User: How does this minibinder sit on its target, a TlpA family protein disulfide reductase from a Gammaproteobacteria bacterium?

Target: MISRRACLALPLLLAAAPAGAHHVQFEVLRPGDFAARVAARSGKAFLLVLWSLACEPCRPDLELLRELRRRHPAMPLALLSTDGVALQEAAGKVLLAHGLEHEANWIMVNRNNLGLREEIDPAWDGAVPRAYFYDASGRREAVAGPLERRRVEAWLASLEPAA

Starting design: MKKEYKADLEKILAAAKANLSDDYSLYPEDMIIIVVENDEDNDPELAYLLASIAERIDKNMEEAIAYLERLIAEIDAQ

The predicted pose of the binder on its target:
Amino acid sequence: MISRRACLALPLLLAAAPAGAHHVQFEVLRPGDFAARVAARSGKAFLLVLWSLACEPCRPDLELLRELRRRHPAMPLALLSTDGVALQEAAGKVLLAHGLEHEANWIMVNRNNLGLREEIDPAWDGAVPRAYFYDASGRREAVAGPLERRRVEAWLASLEPAA
Amino acid sequence: MKKEYKADLEKILAAAKANLSDDYSLYPEDMIIIVVENDEDNDPELAYLLASIAERIDKNMEEAIAYLERLIAEIDAQ
């Protein structure tokens, strides 16, 4: 059991990198937190993408989101890992590998937290990939399975004012 | 699968076997965290592999041990 005080000298010697440059900042969700996170975005549409490290079909979704961010700088996105905080660093390494480290990244307090699953969507069985397309009024459409580029781009186009 | 994962898998396997025998000096989940923290290369394939192991530990420790032994045997067969 090594005290955290014994490790303090190391951060001084390594001089911290600029905020966000080398680490993913996660917001941890506990039961009861989800409604507040959605309410903070009230009045704005957004895409919520649920993923986990063990979810092989989630991997193409993460790469697609990287590509979509490049093409749509204003894309309103949040990602929620169902892995739990014990795997937070591992989830962060994957997000870094896909260029998603600066997105709104949320993580469940523990793997597949049952209270959060019910709070998010009582009809959801916990399977990922999963996404929710929220409109500005707070209504949403649930989509199970891999993201489709055309579906997301059509949705993004529906958010733009007529030009 | 990369041969260098073997040492890390063996550490997790040892912790899992100890826990199955009522030795709780180190939990396999904590060993997984240590392996992730020590990964200087930020290898996403290692992260995916460790997440698969963690999921199996959550479901059934004996099954997770069998899975770990199978992975190590596959590395040895390369």
């Amino acid at each position: 059991m090594i005290s955290r005080r014994a490790c303090l000298a190391l951060p001084l010697l390594l001089a911290a990198a600029p905020a966000g440059a080398h680490h993913v900042q996660f917001e941890v969700l506990r039961p009861g937190d989800f409604a507040a996170r959605v309410a903070a975005r009230s009045g704005k549409a957004f895409l919520l993408v649920l993923w986990s490290l063990a979810c092989e079909p989630c991997r193409p979704d993460l790469e697609l989101l990287r590509e979509l961010r490049r093409r749509h700088p204003a894309m309103p996105l949040a990602l929620l890992s169902t892995d739990g905080v014990a795997l937070q660093e591992a989830a962060g390494k994957v997000l870094l590998a896909h260029g998603l480290e600066h997105e709104a990244n949320w993580i469940m307090v523990n793997r597949n937290n049952l209270g959060l699953r019910e709070e998010i969507d009582p009809a959801w069985d916990g399977a990922v990939p999963r996404a929710y397309f929220y409109d500005a009024s707070g209504r949403r459409e649930a989509v199970a399975g891999p993201l489709e580029r055309r579906r997301v781009e059509a949705w993004l186009a529906s958010l733009e004012p007529a030009a | 699968m990369k041969k260098e994962y073997k040492a890390d898998l063996e550490k997790i396997l040892a912790a899992a076997k100890a826990n199955l025998s009522d030795d709780y000096s180190l939990y396999p989940e904590d060993m997984i965290i240590i392996v992730v923290e020590n990964d200087e290369d930020n290898d996403p394939e290692l992260a995916y592999l460790l997440a698969s192991i963690a999921e199996r530990i959550d479901k059934n420790m004996e099954e997770a041990i069998a899975y770990l032994e199978r992975l190590i045997a596959e590395i040895d067969a390369q």

Reply: It docks through its second and third helices and the loop between them. Binder V36 packs on target E89, A90 and K93, while Y48 lies against target L53, R59 and V94 and hydrogen-bonds to H98. Binder D58 forms a salt bridge with target R111. All structures and binding changes here are computed by a model judging predicted interfaces, not measured.

User: What does A to R at position 51 do?

Reply: Binder A51, in the third helix, rests on target L53. The variant is expected to be a weaker binder than the start. It has no reliable pose, perhaps because a long, charged side chain fits poorly against leucine.

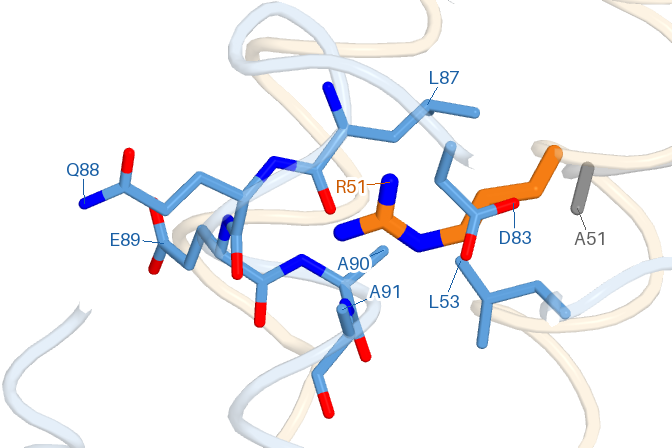
A to R at position 51, overlaid on the earlier pose near target L53 and L87, with the old side chain gray, the new one orange and target residues blue. Each close-up shows one of several predicted models, with close polar atoms joined by dashes; the discussion ignores those that don't recur across predictions.

User: What about V to I at position 36 with D to L at position 58?

Reply: V36 packs on target E89, A90 and K93, with a backbone hydrogen bond to K93, and D58 pairs with target R111. The modelled interface deteriorates, and the docking becomes uncertain. Leucine cannot form the salt bridge, though either mutation could be responsible.

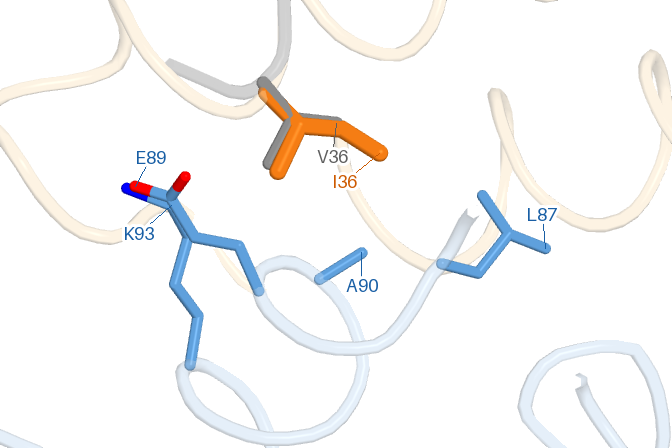
V to I at position 36, overlaid near target E89, A90 and K93.

User: And V to Y at position 36?

Reply: This replaces the same second-helix valine beside target A90, and is predicted to weaken binding. No dependable pose emerges; the ring is probably too bulky where the helices meet.

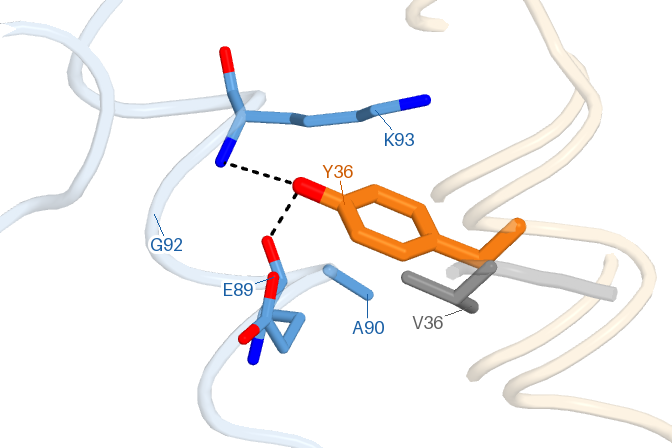
V to Y at position 36, with target E89, A90 and K93.

User: How does A to G at position 47 fare?

Reply: A47, in the third helix, sits on target A90. Glycine ranks worse, with no clear placement. Removing the methyl group may cost both packing and helix stability.

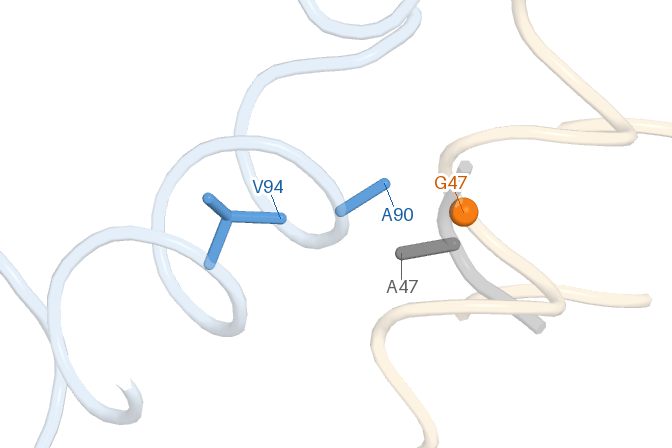
A to G at position 47, with target A90 and V94.

User: Take A to F at position 51 with A to R at position 54.

Reply: Binder A51 contacts target L53, and binder A54 grazes target L87 and R111. The pair scores below the start and docks unconvincingly. Crowding at 51 or repulsion from R111 could explain it.

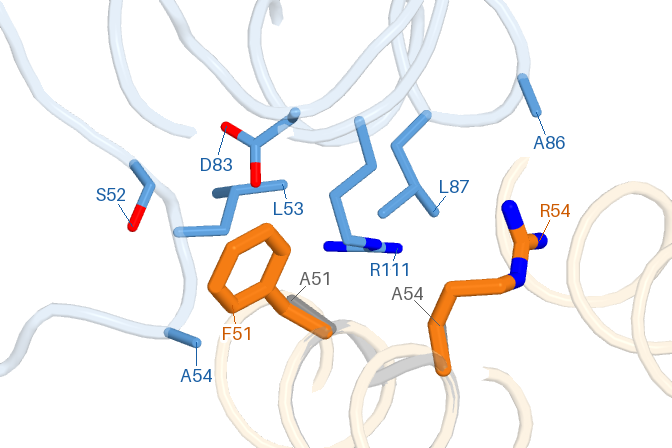
A to F at position 51 and A to R at position 54, overlaid near target L53, L87 and R111.

User: What of V to L at position 36 with E to Y at position 45?

Reply: V36 lies against target E89, A90 and K93, while E45, in the third helix, only brushes target R59. A weaker binder is expected, and its pose is unresolved. Leucine may be oversized at 36, but the tyrosine could matter too.

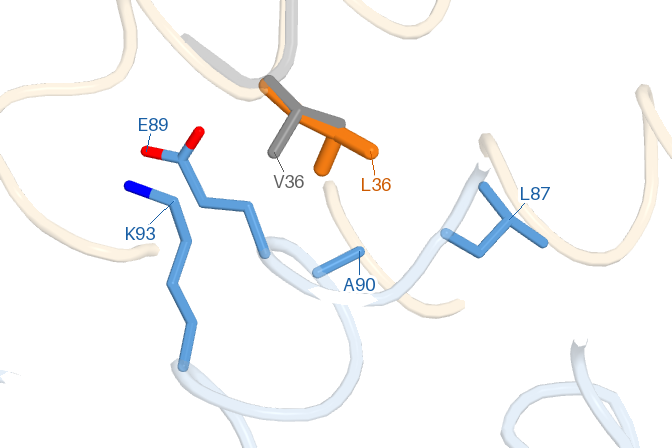
V to L at position 36, overlaid near target E89, A90 and K93.

User: And E to G at position 45 with A to E at position 54?

Reply: Both binder residues are peripheral, near target R59 and R111 respectively. The variant ranks worse and lacks a trustworthy pose. Glycine may loosen the helix, offsetting any attraction between the new glutamate and R111.

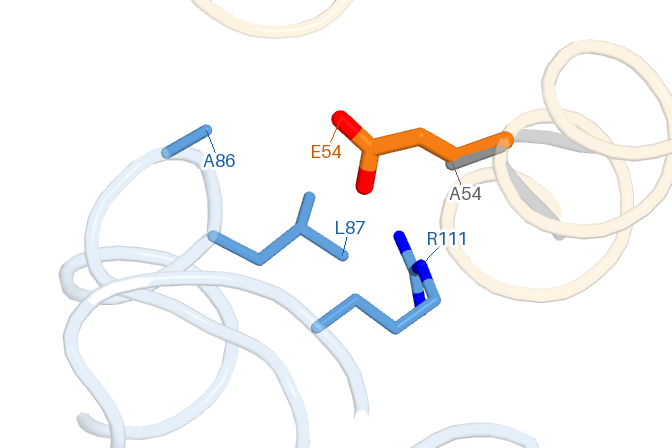
A to E at position 54, overlaid near target L87 and R111.

User: What happens with I to Y at position 33?

Reply: I33, in the second helix, lightly touches target A86. Tyrosine is predicted to weaken binding and leaves the placement uncertain. So faint a contact does not explain the loss.

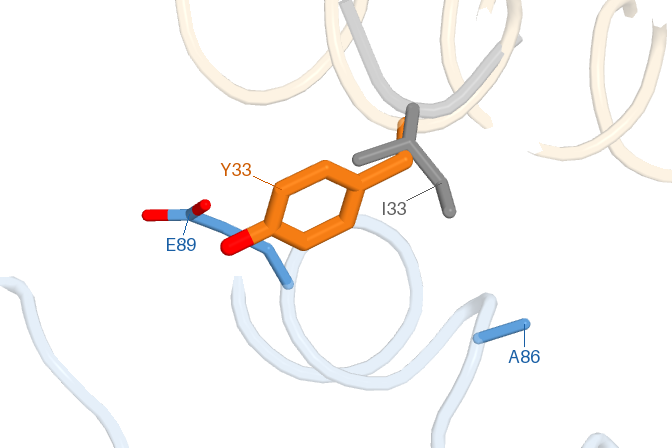
I to Y at position 33, with target A86 and E89.

User: How about E to K at position 37?

Reply: E37, in the second helix, sits near the like-charged target E89. The modelled interface improves, making this the current lead. K37 hardly reaches E89, so the gain probably comes from relieving repulsion.

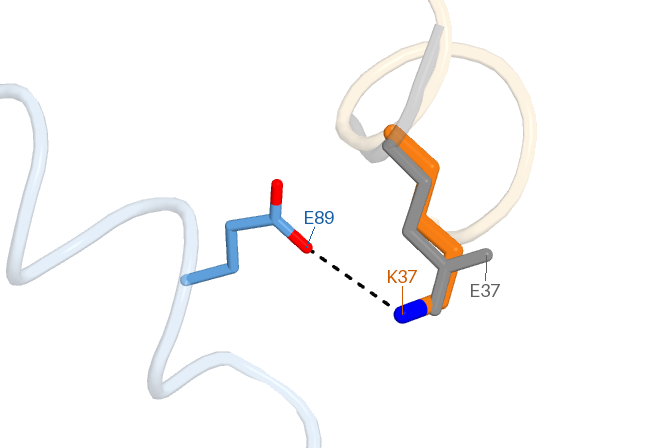
E to K at position 37, with target E89.

User: What do P to R at position 44 and Y to A at position 48 do?

Reply: In the current lead, P44 contacts target A97, and Y48 spans target L53, R59 and V94 and hydrogen-bonds to H98. The variant scores far below the lead, with no credible pose. Losing the ring and placing a charge by a nonpolar patch may both contribute.

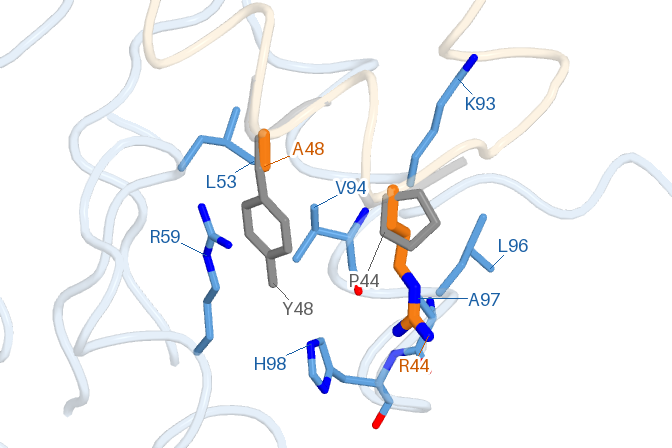
Y to A at position 48 and P to R at position 44, overlaid near target L53, V94, A97 and H98.

User: And P to V at position 44 alone?

Reply: This proline lies early in the third helix, against target A97. The variant is expected to be a much stronger binder and becomes the current lead, retaining K37. V44 packs on target V94, suggesting that a compact, branched hydrophobic side chain suits this patch.

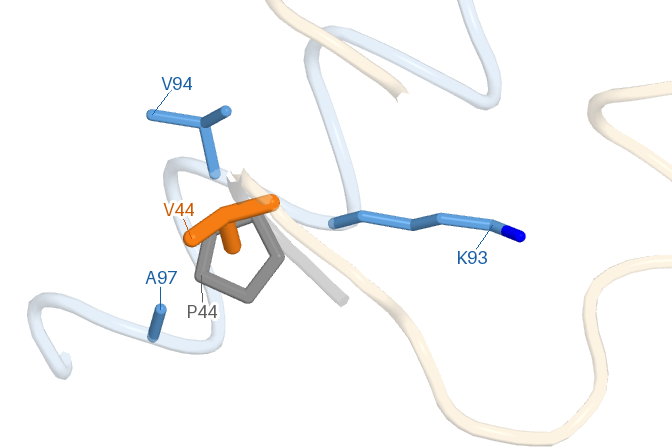
P to V at position 44, with target V94 and A97.

User: What about V to L at position 44 with A to W at position 51?

Reply: V44 meets target V94, and A51 meets target L53. The modelled interface deteriorates sharply, and no pose is convincing. Both side chains grow, so either could hold the helix away.

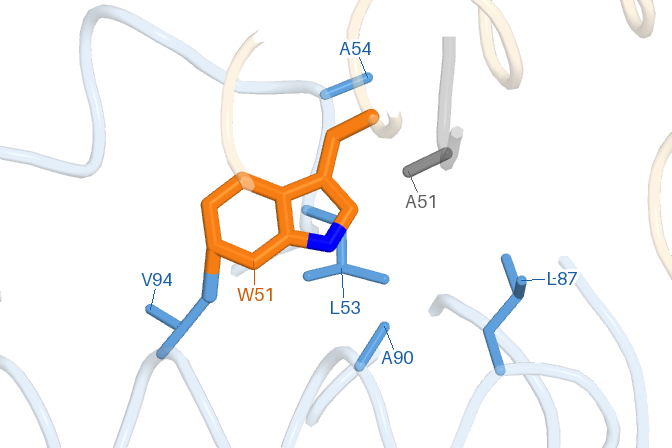
A to W at position 51, with target L53, L87 and A90.

User: And A to L at position 51?

Reply: Only the alanine on target L53 changes. The variant ranks far worse than the current lead, without a reliable docking. Since leucine is nonpolar, limited room looks like the common problem for larger residues here.

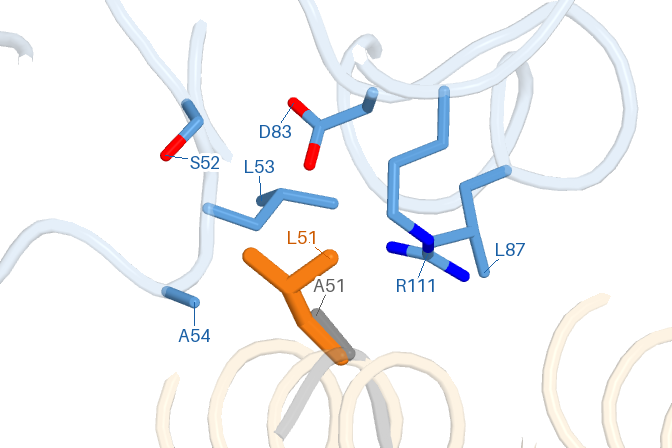
A to L at position 51, overlaid near target L53 and L87.

User: Consider N to D at position 42 with Y to I at position 48.

Reply: N42, in the loop, rests on target K93, and Y48 covers target L53, R59 and V94. The pair scores about level with the current lead, which stays. The binder shifts, and I48 keeps only L53. D42 hydrogen-bonds through the backbone to K93 but presses against the like-charged target E89. Binder V36 trades its contacts with target E89 and A90 and its K93 bond for L87, while binder E29 pairs with target R111 and D41 bonds to K93. Gains and losses apparently cancel.

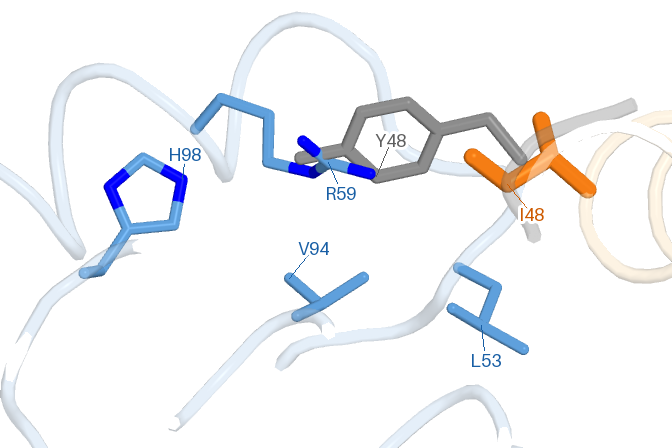
Y to I at position 48, with target L53, R59 and V94.

User: What about D to N at position 39 with A to M at position 54?

Reply: Loop residue D39 holds target K93 by a salt bridge and a backbone hydrogen bond, and binder A54 skims target L87 and R111. The pair is predicted to weaken binding greatly. M54 packs on both neighbors, but N39 keeps only the hydrogen bond, and binder N42 loses K93. The looser hold on that lysine may outweigh the added packing.

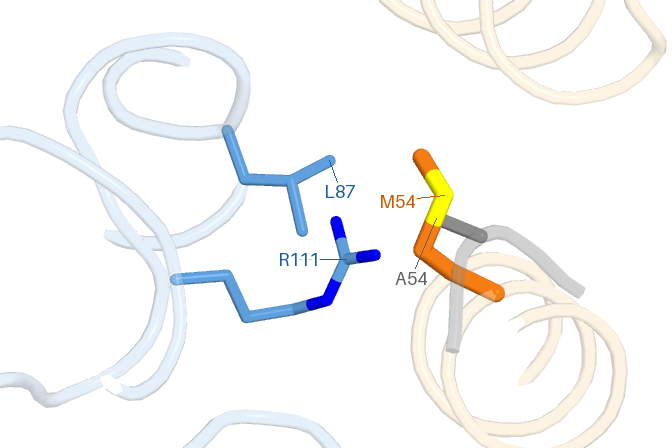
A to M at position 54, with target L87 and R111.

User: And N to D at position 42 with Y to E at position 48?

Reply: Again, N42 touches target K93, and Y48 touches target L53, R59 and V94. This variant scores far below the current lead. The pose shifts, with D42 near target E89, and E48 keeps L53 and forms a salt bridge with R59. Only position 48 differs from the isoleucine trial, suggesting that nonpolar character matters more there than a charge pair.

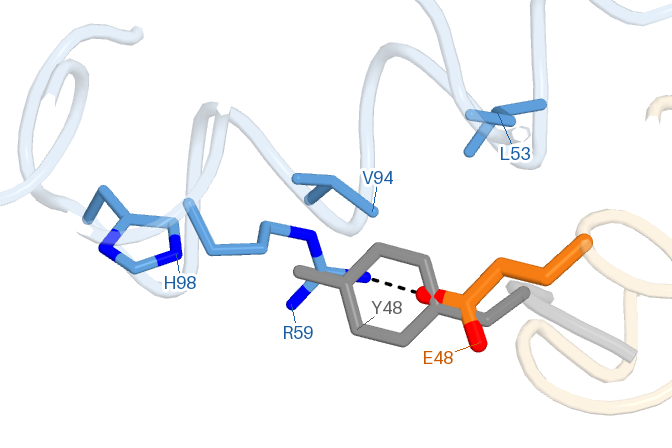
Y to E at position 48, with target L53, R59 and V94.

User: How do D to E at position 39 and V to I at position 44 fare?

Reply: D39 pairs with target K93, and V44 sits on target V94. A much weaker binder is expected. I44 reaches both V94 and A97, while E39 keeps the backbone bond but loses the salt bridge. Side-chain length may matter at 39, though the isoleucine could share responsibility.

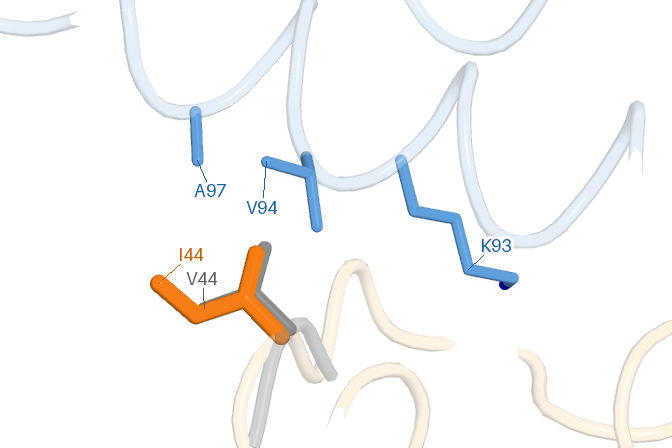
V to I at position 44, with the earlier binder overlaid on the new pose near target K93, V94 and A97.

User: What about N to D at position 42 with A to G at position 51?

Reply: N42 lies on target K93, and A51 on target L53. The modelled interface improves, and this becomes the current lead. D42 forms a salt bridge with K93, while G51 just grazes target L53, A54 and L87. Binder E29 gains a salt bridge to target R111, V44 reaches target A97, and Y48 regains its bond to target H98. Glycine may let the helix settle closer, but neither mutation is tested alone.

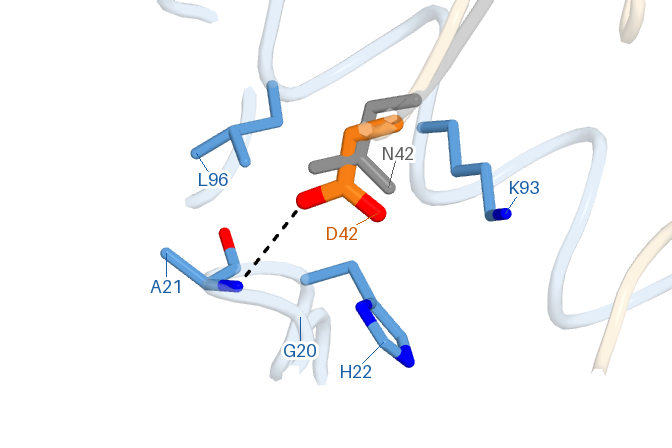
N to D at position 42, with target K93 and L96.

User: Which design comes out best overall?

Reply: That one, carrying K37, D42, V44 and G51. It ranks far better than the start, with a confidently predicted interface.

Final design: MKKEYKADLEKILAAAKANLSDDYSLYPEDMIIIVVKNDEDDDVELAYLLGSIAERIDKNMEEAIAYLERLIAEIDAQ

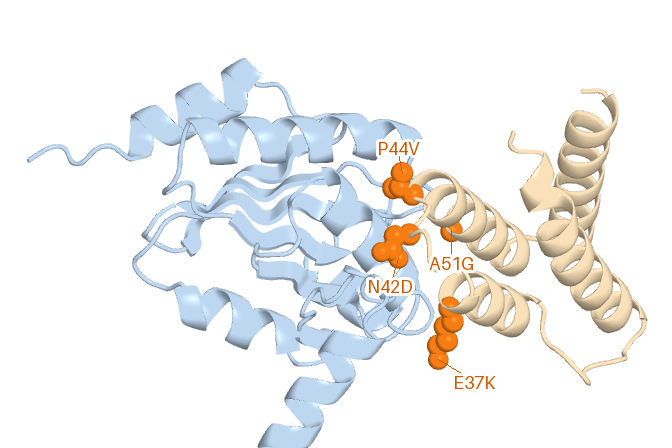
The final complex, with the target pale blue, the binder pale orange and the mutated side chains as orange spheres.

User: So what does this target want from a binder?

Reply: The predictions favor close nonpolar packing bordered by matched charges. That means valine at binder positions 36 and 44, against target A90 and V94 respectively, alanine at 47, and alanine or glycine at 51. Tyrosine at 48 spans target L53 to H98, although isoleucine is tolerated alongside D42. Aspartates at 39 and 42 hold target K93, binder E29 and D58 pair with target R111, and lysine suits 37 near target E89.

The predictions disfavor bulk at 51, tyrosine at 33 or 36, glycine at 47, and glutamate at 37 or 48. Replacing D39 or D58 also looks risky, though that evidence comes only from paired mutations.